The starting design is a nanobody that lies against a mostly helical surface of a kinesin light chain from Pleosporales, using all three CDRs and part of its framework. The target sequence may be just one domain of that protein.

Target: MANLASTYRNQGRLKESEELEVQVMETSKRVLTNEHPDTLTSMANLAFTLQSQARHEEALALMERCFQLRELVLGKQHPNTQSSLNTLSDWRAECE

Starting design: EVQLVESGGGLVQAGGSLRLSCVASGIPFGTNTLAWYRQPPGNERDWVATISRRSISYADSVKGRFTVSRDNAKNTLYLQMNSLEPEDTATYYCWDVSELIWGQGTLVTVSS

Predicted structure:
């Protein structure tokens, strides 16, 4: 499911990608928890898809939560934590 | 513990109105970003509307007919649905995006 969602996103099929990404995220939360790195990746993927559909406030809220959990679980210096922080900085600048 | 509970669903004829409520317990909504989604029978969950501290947005299919609002004193999110169509038939879920918590859903059936 996650690989198909990534393929759809790369093809610009954003609604289809979102549908799969929500399923992946909810399954991962149920099986692995909110704090598991795979759950956090699915949150970030969904946030990117939402941003691409111009759903900026939902995308921001989801990426903010993802960054908070990544910082807690992986640490501030982890590449994924830094990726989320940089993405938030970019998205907040666009909403100025 | 934190729970979201939707209510207000039911059977309504096309052209009618319903107001859905979603009440949070355990944690106040505050300024959290909240959303309504719906899942038509046999279909995927679709986005309906989002309310944040800055703005409100709607899916094109409901724009002009649905209004989202919240009452922080009652810790309640509302969805006012007007001019209902059979295509609006779905289980409606509220989502606290900031806390990653979904409600249990409330069924809305719109008959022609």
């Amino acid at each position: 499911m996650a690989n198909l969602a990534s393929t759809y996103r790369n093809q610009g099929r954003l609604k289809e990608s979102e549908e799969l990404e929500v399923q992946v995220m909810e399954t991962s939360k149920r099986v692995l928890t909110n704090e598991h790195p795979d759950t956090l990746t699915s949150m970030a993927n969904l946030a990117f898809t939402l941003q691409s559909q111009a759903r900026h406030e939902e995308a921001l809220a989801l990426m903010e939560r993802c960054f908070q959990l990544r910082e807690l679980v992986l640490g501030k210096q982890h590449p994924n934590t830094q990726s989320s922080l940089n993405t938030l900085s970019d998205w907040r600048a666009e909403c100025e | 513990e934190v729970q979201l509970v939707e209510s207000g669903g039911g059977l309504v004829q096309a052209g009618g109105s319903l107001r859905l409520s979603c009440v949070a317990s355990g944690i106040p909504f505050g300024t959290n970003t909240l959303a309504w989604y719906r899942q038509p029978p046999g279909n995927e969950r679709d986005w309906v509307a989002t309310i944040s501290r800055r703005s409100i947005s709607y899916a094109d299919s409901v724009k002009g007919r649905f209004t989202v609002s919240r009452d922080n004193a009652k810790n309640t999110l509302y969805l006012q649905m007007n001019s209902l169509e059979p295509e609006d038939t779905a289980t409606y879920y509220c989502w606290d995006v900031s806390e990653l918590i979904w409600g249990q859903g409330t069924l809305v059936t719109v008959s022609s």

All structures here are modeled, and their effects on binding are estimates that no experiment has tested. Numbering is sequential along each chain, with no antibody scheme applied.

The nanobody's S52 and R54 meet target E57, while its Y37 and T50 hydrogen-bond to target E58. In CDR3, V97 rests against target E58, A61 and L62, and L100 against target M43 and R65. Framework residues W47 and W102 touch target R55 and E26, respectively. This is the first working design, meaning the best so far, from which each new design is made and with which it is compared.

## Design 1: V97I

Problem: V97 in CDR3 sits against target E58, A61 and L62. What does one more carbon, in V97I, do?

Solution: The change is computed to be unfavorable and is dropped. The model finds no reliable placement for this design, so contacts cannot explain the loss.

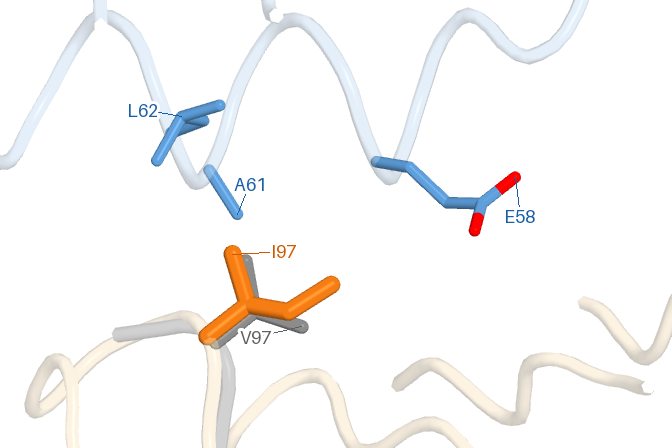
V97I beside target E58, A61 and L62, with the old side chain in gray, the new one in orange and target residues in blue. In every panel, a dashed line is a polar contact in that particular model; the discussion ignores those that don't recur across predictions.

## Design 2: S98N

Problem: S98 in CDR3 only grazes target A61 and R65. How does the longer amide of S98N fare?

Solution: It comes out behind in the prediction, and serine stays. The modeled complex is too uncertain to show what the asparagine touches.

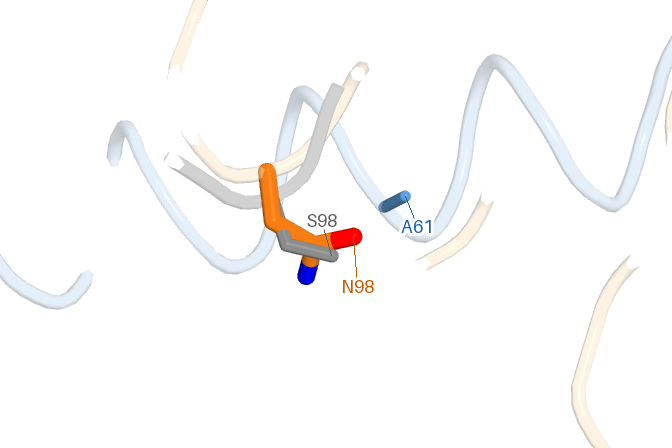
S98N next to target A61.

## Design 3: S52H+R54K+L100M

Problem: In CDR2, S52 hydrogen-bonds to target E57 and R54 forms a salt bridge with it, while L100 in CDR3 contacts target K29, M43 and R65. What follows from S52H+R54K+L100M?

Solution: The design is predicted to bind more weakly and has no dependable pose. Lysine keeps the charge and methionine the hydrophobicity, so altered shape may matter, but no single change can be blamed.

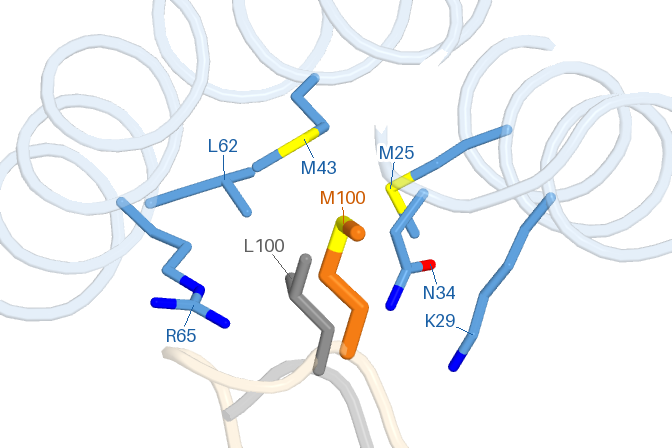
L100M among target M25, K29, M43 and R65.

## Design 4: T50D+S98N+L100F

Problem: The nanobody's T50 hydrogen-bonds to target E58, its S98 skims target A61 and R65, and its L100 leans on target M43 and R65. How does T50D+S98N+L100F compare?

Solution: The combination is computed to be unfavorable, with its contacts unresolved. Aspartate could be repelled by target E58, though S98N also loses on its own.

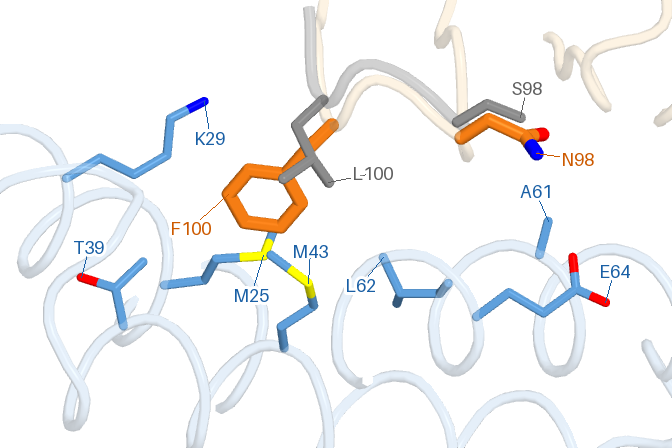
L100F and S98N with target residues including M25, K29, M43 and A61.

## Design 5: S52T

Problem: S52 in CDR2 touches target E57 and hydrogen-bonds to it. What happens when S52T keeps the hydroxyl and adds a methyl group?

Solution: The prediction puts it behind the working design. Without a trustworthy pose, the reason remains unclear.

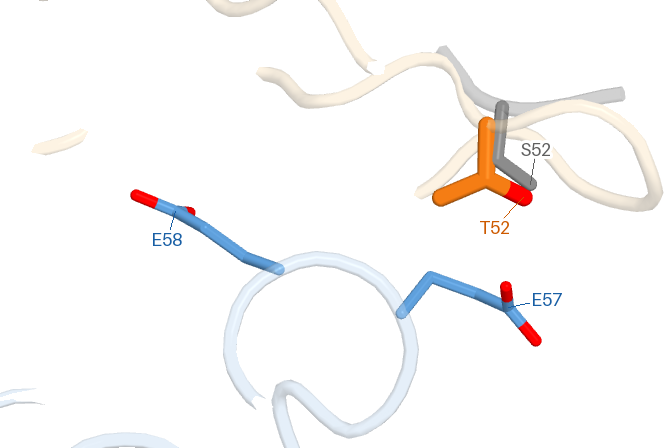
S52T laid onto the earlier design's pose, near target E57 and E58.

## Design 6: S55H+V97Y

Problem: S55 in CDR2 just reaches target E57, and V97 in CDR3 lies on target E58, A61 and L62. What do the two rings of S55H+V97Y do?

Solution: Weaker binding is predicted, and the nanobody's position is uncertain. Tyrosine may be too large for valine's place against the helix, but its effect is not separated from the histidine's.

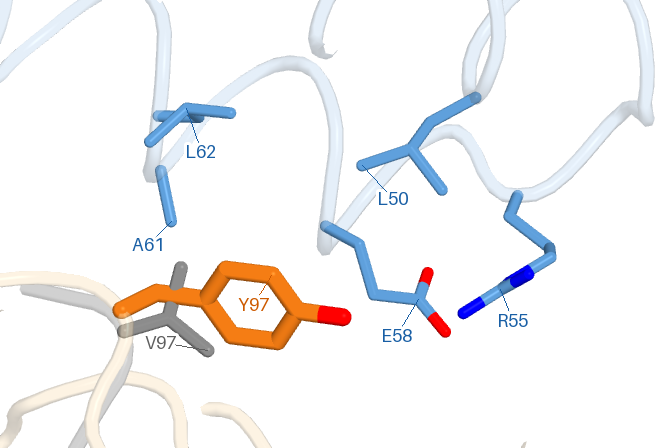
V97Y with target L50, R55, E58, A61 and L62.

## Design 7: R54L+L100Y

Problem: The nanobody's R54 pairs with target E57, and its L100 side chain meets target M43 and R65. Where does R54L+L100Y land?

Solution: It comes out behind in the prediction, with no clear binding arrangement. Leucine cannot form the salt bridge, which is one possible cost; the tyrosine's part is unknown.

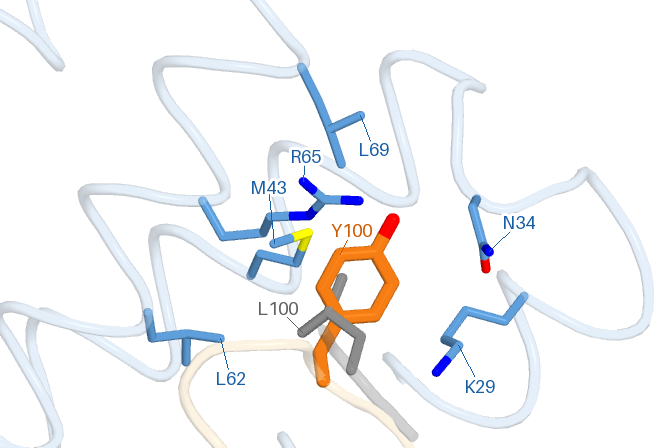
L100Y near target K29, N34, M43, R65 and L69.

## Design 8: T33V+V97I+S98L

Problem: The nanobody's T33 and V97 both touch target A61, and its S98 brushes that residue too. How does the more hydrophobic set T33V+V97I+S98L fare?

Solution: It is computed to be unfavorable and cannot be placed reliably. Adding hydrophobic surface here is apparently not enough, and the starting sequence remains the working design.

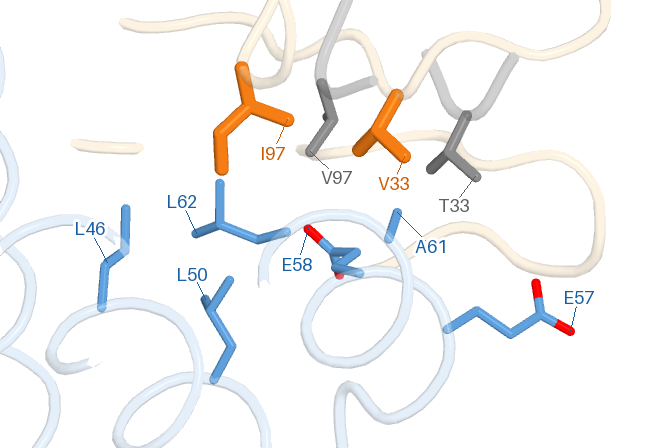
V97I and T33V facing target E57, E58, A61 and L62.

## Design 9: T33V+S98N+L100W

Problem: T33 in CDR1 rests on target A61. In CDR3, S98 makes little contact, while L100 touches target M43 and R65 and hydrogen-bonds through the backbone to target K29. What does T33V+S98N+L100W do?

Solution: It is predicted to bind far more tightly and becomes the working design. W100 keeps the backbone bond and spreads across target M25, K29, N34, T39, M43 and L69. V33 touches target E57, E58 and A61, and N98 gains a backbone hydrogen bond to target R65. Elsewhere, the nanobody's R45 now contacts target V22, its T50 fits against target E58 and its S55 hydrogen-bonds to target E57, while its Y37 loses a hydrogen bond to target E58.

The broad indole ring plausibly fills a methionine-lined patch that leucine only partly covers. The other two changes have both appeared in losing designs, which also points toward tryptophan, although this design does not isolate it.

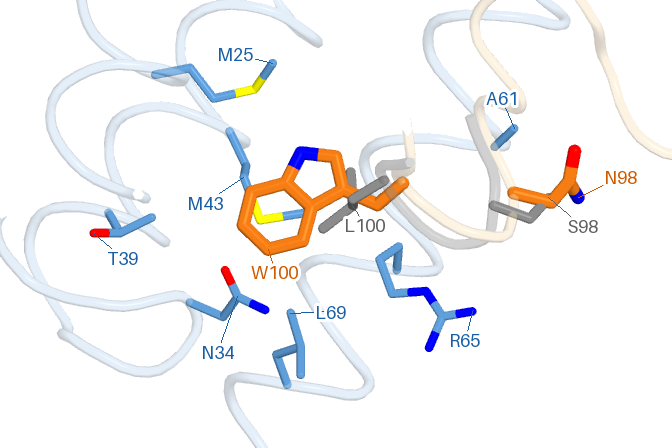
L100W and S98N with target M25, N34, T39, M43, A61, R65 and L69.

## Design 10: S52T

Problem: In the new working design, S52 still touches and hydrogen-bonds to target E57. What does S52T do in this setting?

Solution: This time it is computed to be favorable, and it is carried forward. T52 makes the same contacts as serine, so these do not explain the gain. Given its loss in design 5, threonine's more constrained shape may help only when the surrounding interface is well seated.

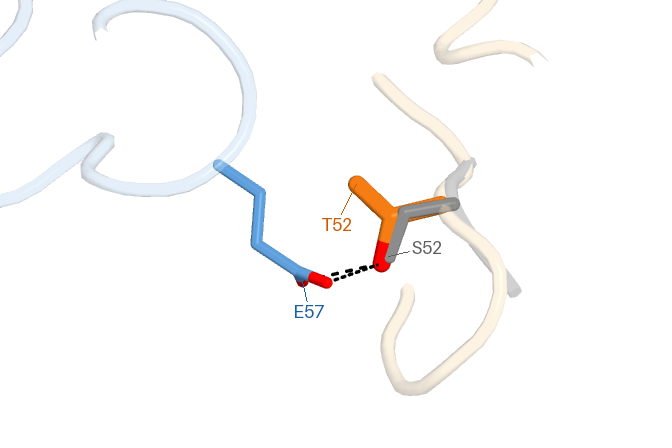
S52T beside target E57.

## Design 11: W100E

Problem: W100 in CDR3 covers target M25, K29, N34, T39, M43 and L69. With target K29 and R65 nearby, how does the negative charge of W100E fare?

Solution: The design falls far behind in the prediction and lacks a reliable pose. This single change shows that the model depends on tryptophan here, probably for nonpolar surface that a possible charge pair cannot replace.

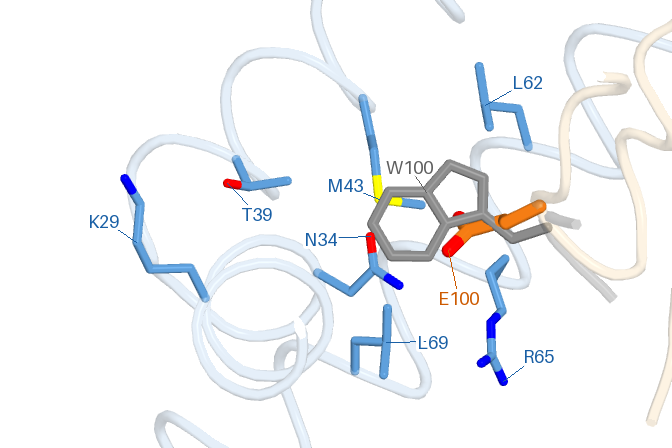
W100E among target K29, N34, T39, M43 and R65.

## Design 12: V33I+T52V+R54K

Problem: The nanobody's V33, T52 and R54 all touch target E57, and T52 also hydrogen-bonds to it. What comes of V33I+T52V+R54K?

Solution: Much weaker binding is predicted, with no settled placement. Valine has threonine's shape but lacks its hydroxyl, so the lost hydrogen bond is a candidate cause, alongside the other two changes.

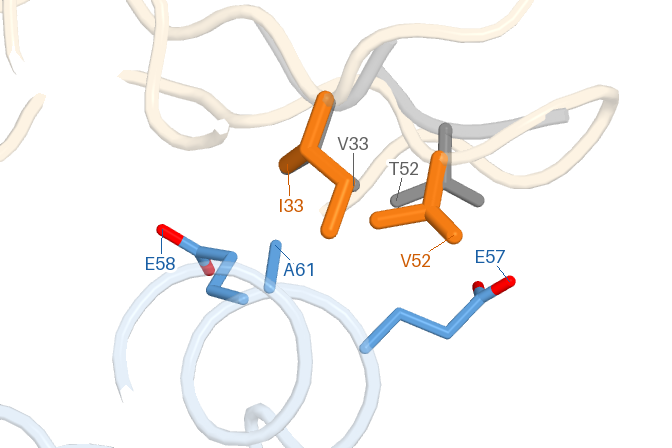
V33I and T52V laid onto the earlier design's pose, with target E57, E58 and A61.

## Design 13: V33R+R54N+N98W

Problem: The nanobody's V33 lies against target E57, E58 and A61, and its R54 against target E57. Its N98 now only brushes target A61 and R65. How does V33R+R54N+N98W compare?

Solution: It is computed to be strongly unfavorable, and its contacts cannot be read with confidence. Arginine might attract the target's glutamates, but it and tryptophan may be too bulky this close to the helix.

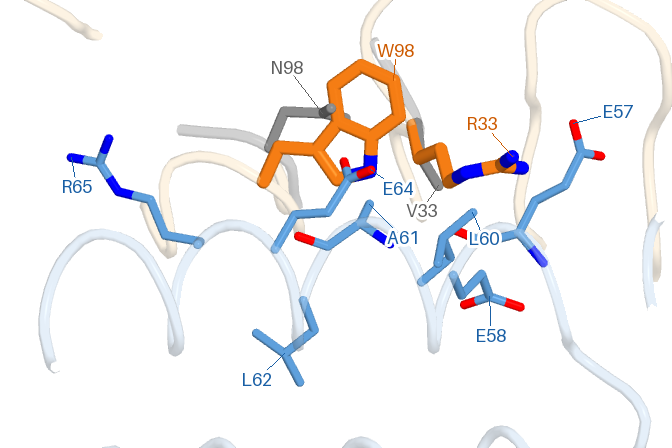
V33R and N98W superposed on the earlier design's pose, near target E57, E58, A61 and R65.

## Design 14: T50K+R54N+W95I

Problem: The nanobody's T50 hydrogen-bonds to target E58, its R54 touches target E57, and its W95 nestles against target M25, L46 and L62. What is the effect of T50K+R54N+W95I?

Solution: The prediction places it far behind, without a dependable pose. Isoleucine may leave the hydrophobic patch underfilled, and lysine may be too long for threonine's place despite its complementary charge.

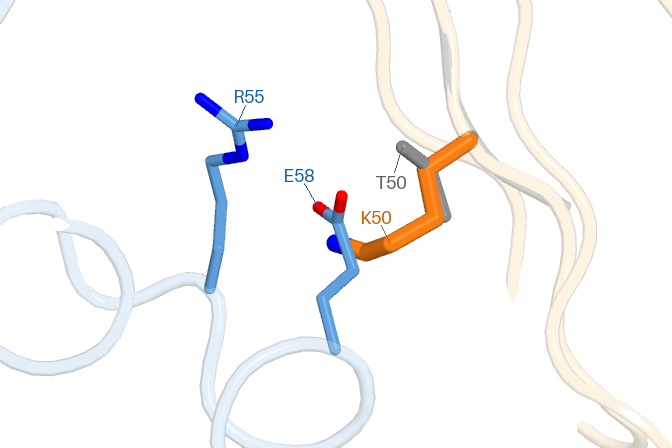
T50K laid onto the earlier design's pose, beside target R55 and E58.

## Design 15: R54K+W100T

Problem: R54 in CDR2 contacts target E57, and W100 in CDR3 spans the patch around target M25 and M43. Where does R54K+W100T land?

Solution: It is predicted to bind much more weakly, and its geometry is uncertain. Losing the large ring is the likelier cause, in line with design 11, though R54K may contribute.

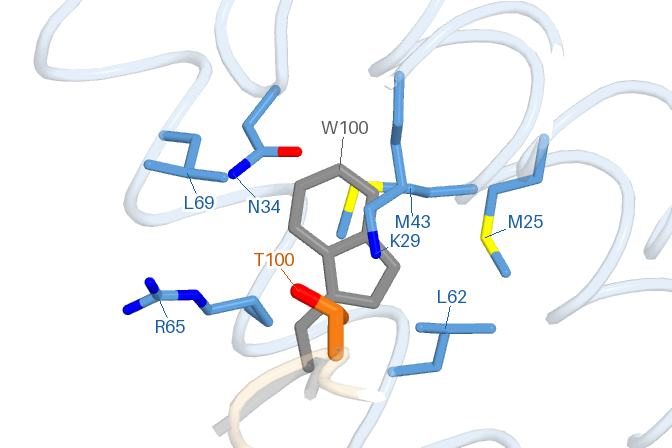
W100T with target M25, K29, N34, M43 and L69.

## Design 16: T50H+V97I+N98G

Problem: The nanobody's T50 bonds to target E58, its V97 touches target A61 and L62, and its N98 grazes target A61 and R65. What does T50H+V97I+N98G do?

Solution: The set is computed to be very unfavorable, so design 10 remains the working design. No reliable pose emerges. Histidine could disrupt the bond to target E58, and glycine could loosen CDR3.

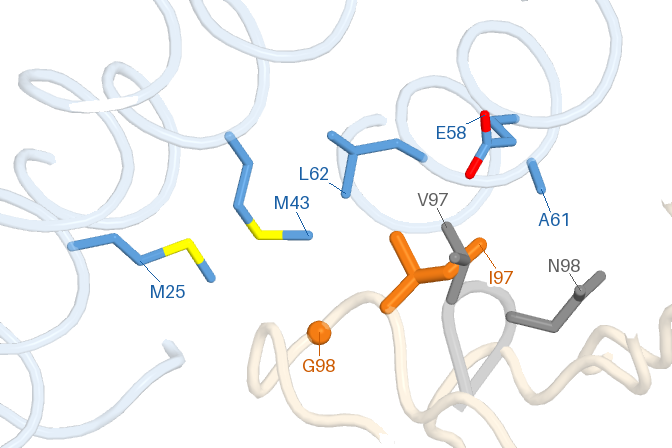
V97I and N98G near target M25, M43, E58, A61 and L62.

## Design 17: A35S+V97I

Problem: A35 in CDR1 has no consistent contact with the target, while V97 in CDR3 rests on target A61 and L62. How does A35S+V97I fare?

Solution: It comes out ahead in the prediction, and both changes join the working design. S35 hydrogen-bonds to target E58, and I97 touches target E58 as well as A61 and L62. A small hydroxyl reaching the carboxylate is a plausible source of the gain. Every earlier design with V97I loses, so isoleucine may help only in this setting or simply be tolerated.

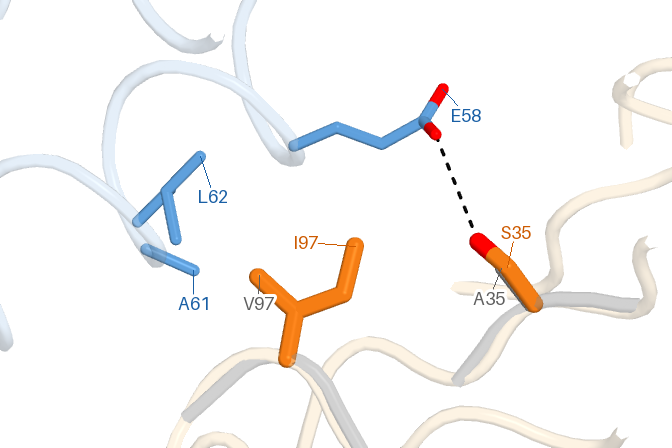
V97I and A35S with target E58, A61 and L62.

## Design 18: W100H

Problem: The nanobody's W100 now contacts target M25, K29, N34, T39, M43, R65 and L69, with a backbone hydrogen bond to K29. What happens with the smaller ring of W100H?

Solution: Binding is predicted to be weaker, so tryptophan stays. H100 still touches target M25, M43 and R65 but loses the rest, and the nanobody's S55 loses its hydrogen bond to target E57. Histidine seems too small and polar to cover the whole patch.

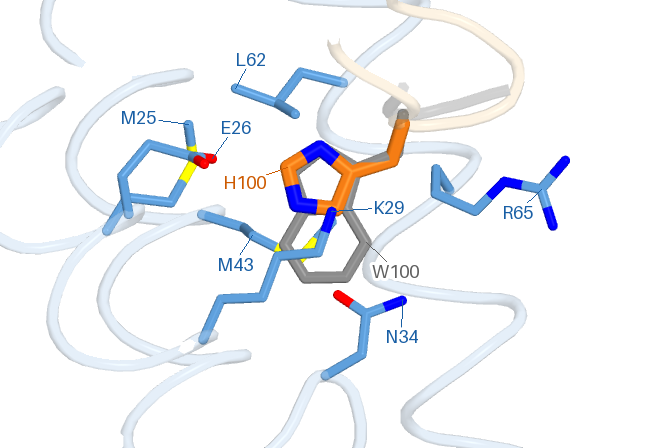
W100H among target M25, K29, N34, M43 and R65.

## Design 19: T52V+S55Q

Problem: T52 and S55 in CDR2 both hydrogen-bond to target E57. What is the result of T52V+S55Q?

Solution: The pair is computed to be strongly unfavorable and is dropped. The model gives no trustworthy placement, but removing both hydroxyls that hold this glutamate is a reasonable explanation.

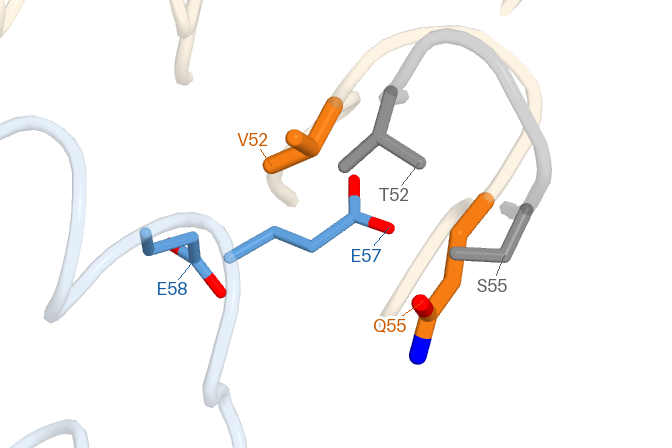
T52V and S55Q beside target E57 and E58.

## What this target wants from a binder

The best overall is design 17, which carries T33V+A35S+S52T+V97I+S98N+L100W. It has a confidently modeled interface and is predicted to bind far more tightly than the starting design.

Final design: EVQLVESGGGLVQAGGSLRLSCVASGIPFGTNVLSWYRQPPGNERDWVATITRRSISYADSVKGRFTVSRDNAKNTLYLQMNSLEPEDTATYYCWDINEWIWGQGTLVTVSS

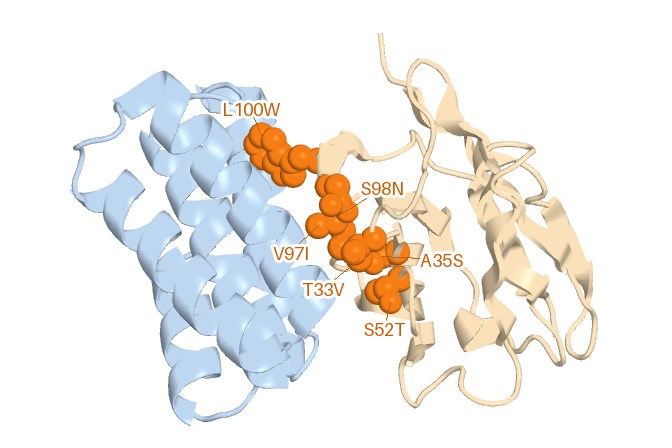
The final complex, with the target in pale blue, the nanobody in pale orange and the side chains that differ from the start as orange spheres.

Most clearly, the predictions favor tryptophan at nanobody position 100, covering the patch around target M25, M43 and L69. Histidine is a poorer substitute and glutamate a much poorer one. Phenylalanine, tyrosine and methionine appear only in losing combinations, so their own merit is unknown. The nanobody's W95 covers neighboring target M25, L46 and L62, while its branched, nonpolar V33 and I97 fit around target A61.

At the target's acidic pair, the predictions favor short hydroxyl side chains: nanobody S35 and T50 for target E58, and nanobody T52 and S55 for target E57. Target R65 takes a backbone hydrogen bond from the nanobody's N98 and a salt bridge from its E99. Framework residues, including Y37, R45, W47 and W102, extend the modeled interface, though no design varies them.

The predictions argue against removing those hydroxyls, shrinking the CDR3 tryptophans or placing very large side chains at nanobody positions 33, 97 and 98, although much of that evidence comes from combined changes. Small changes also depend on their setting: S52T is computed to be unfavorable in the starting design and favorable once T33V+S98N+L100W is in place.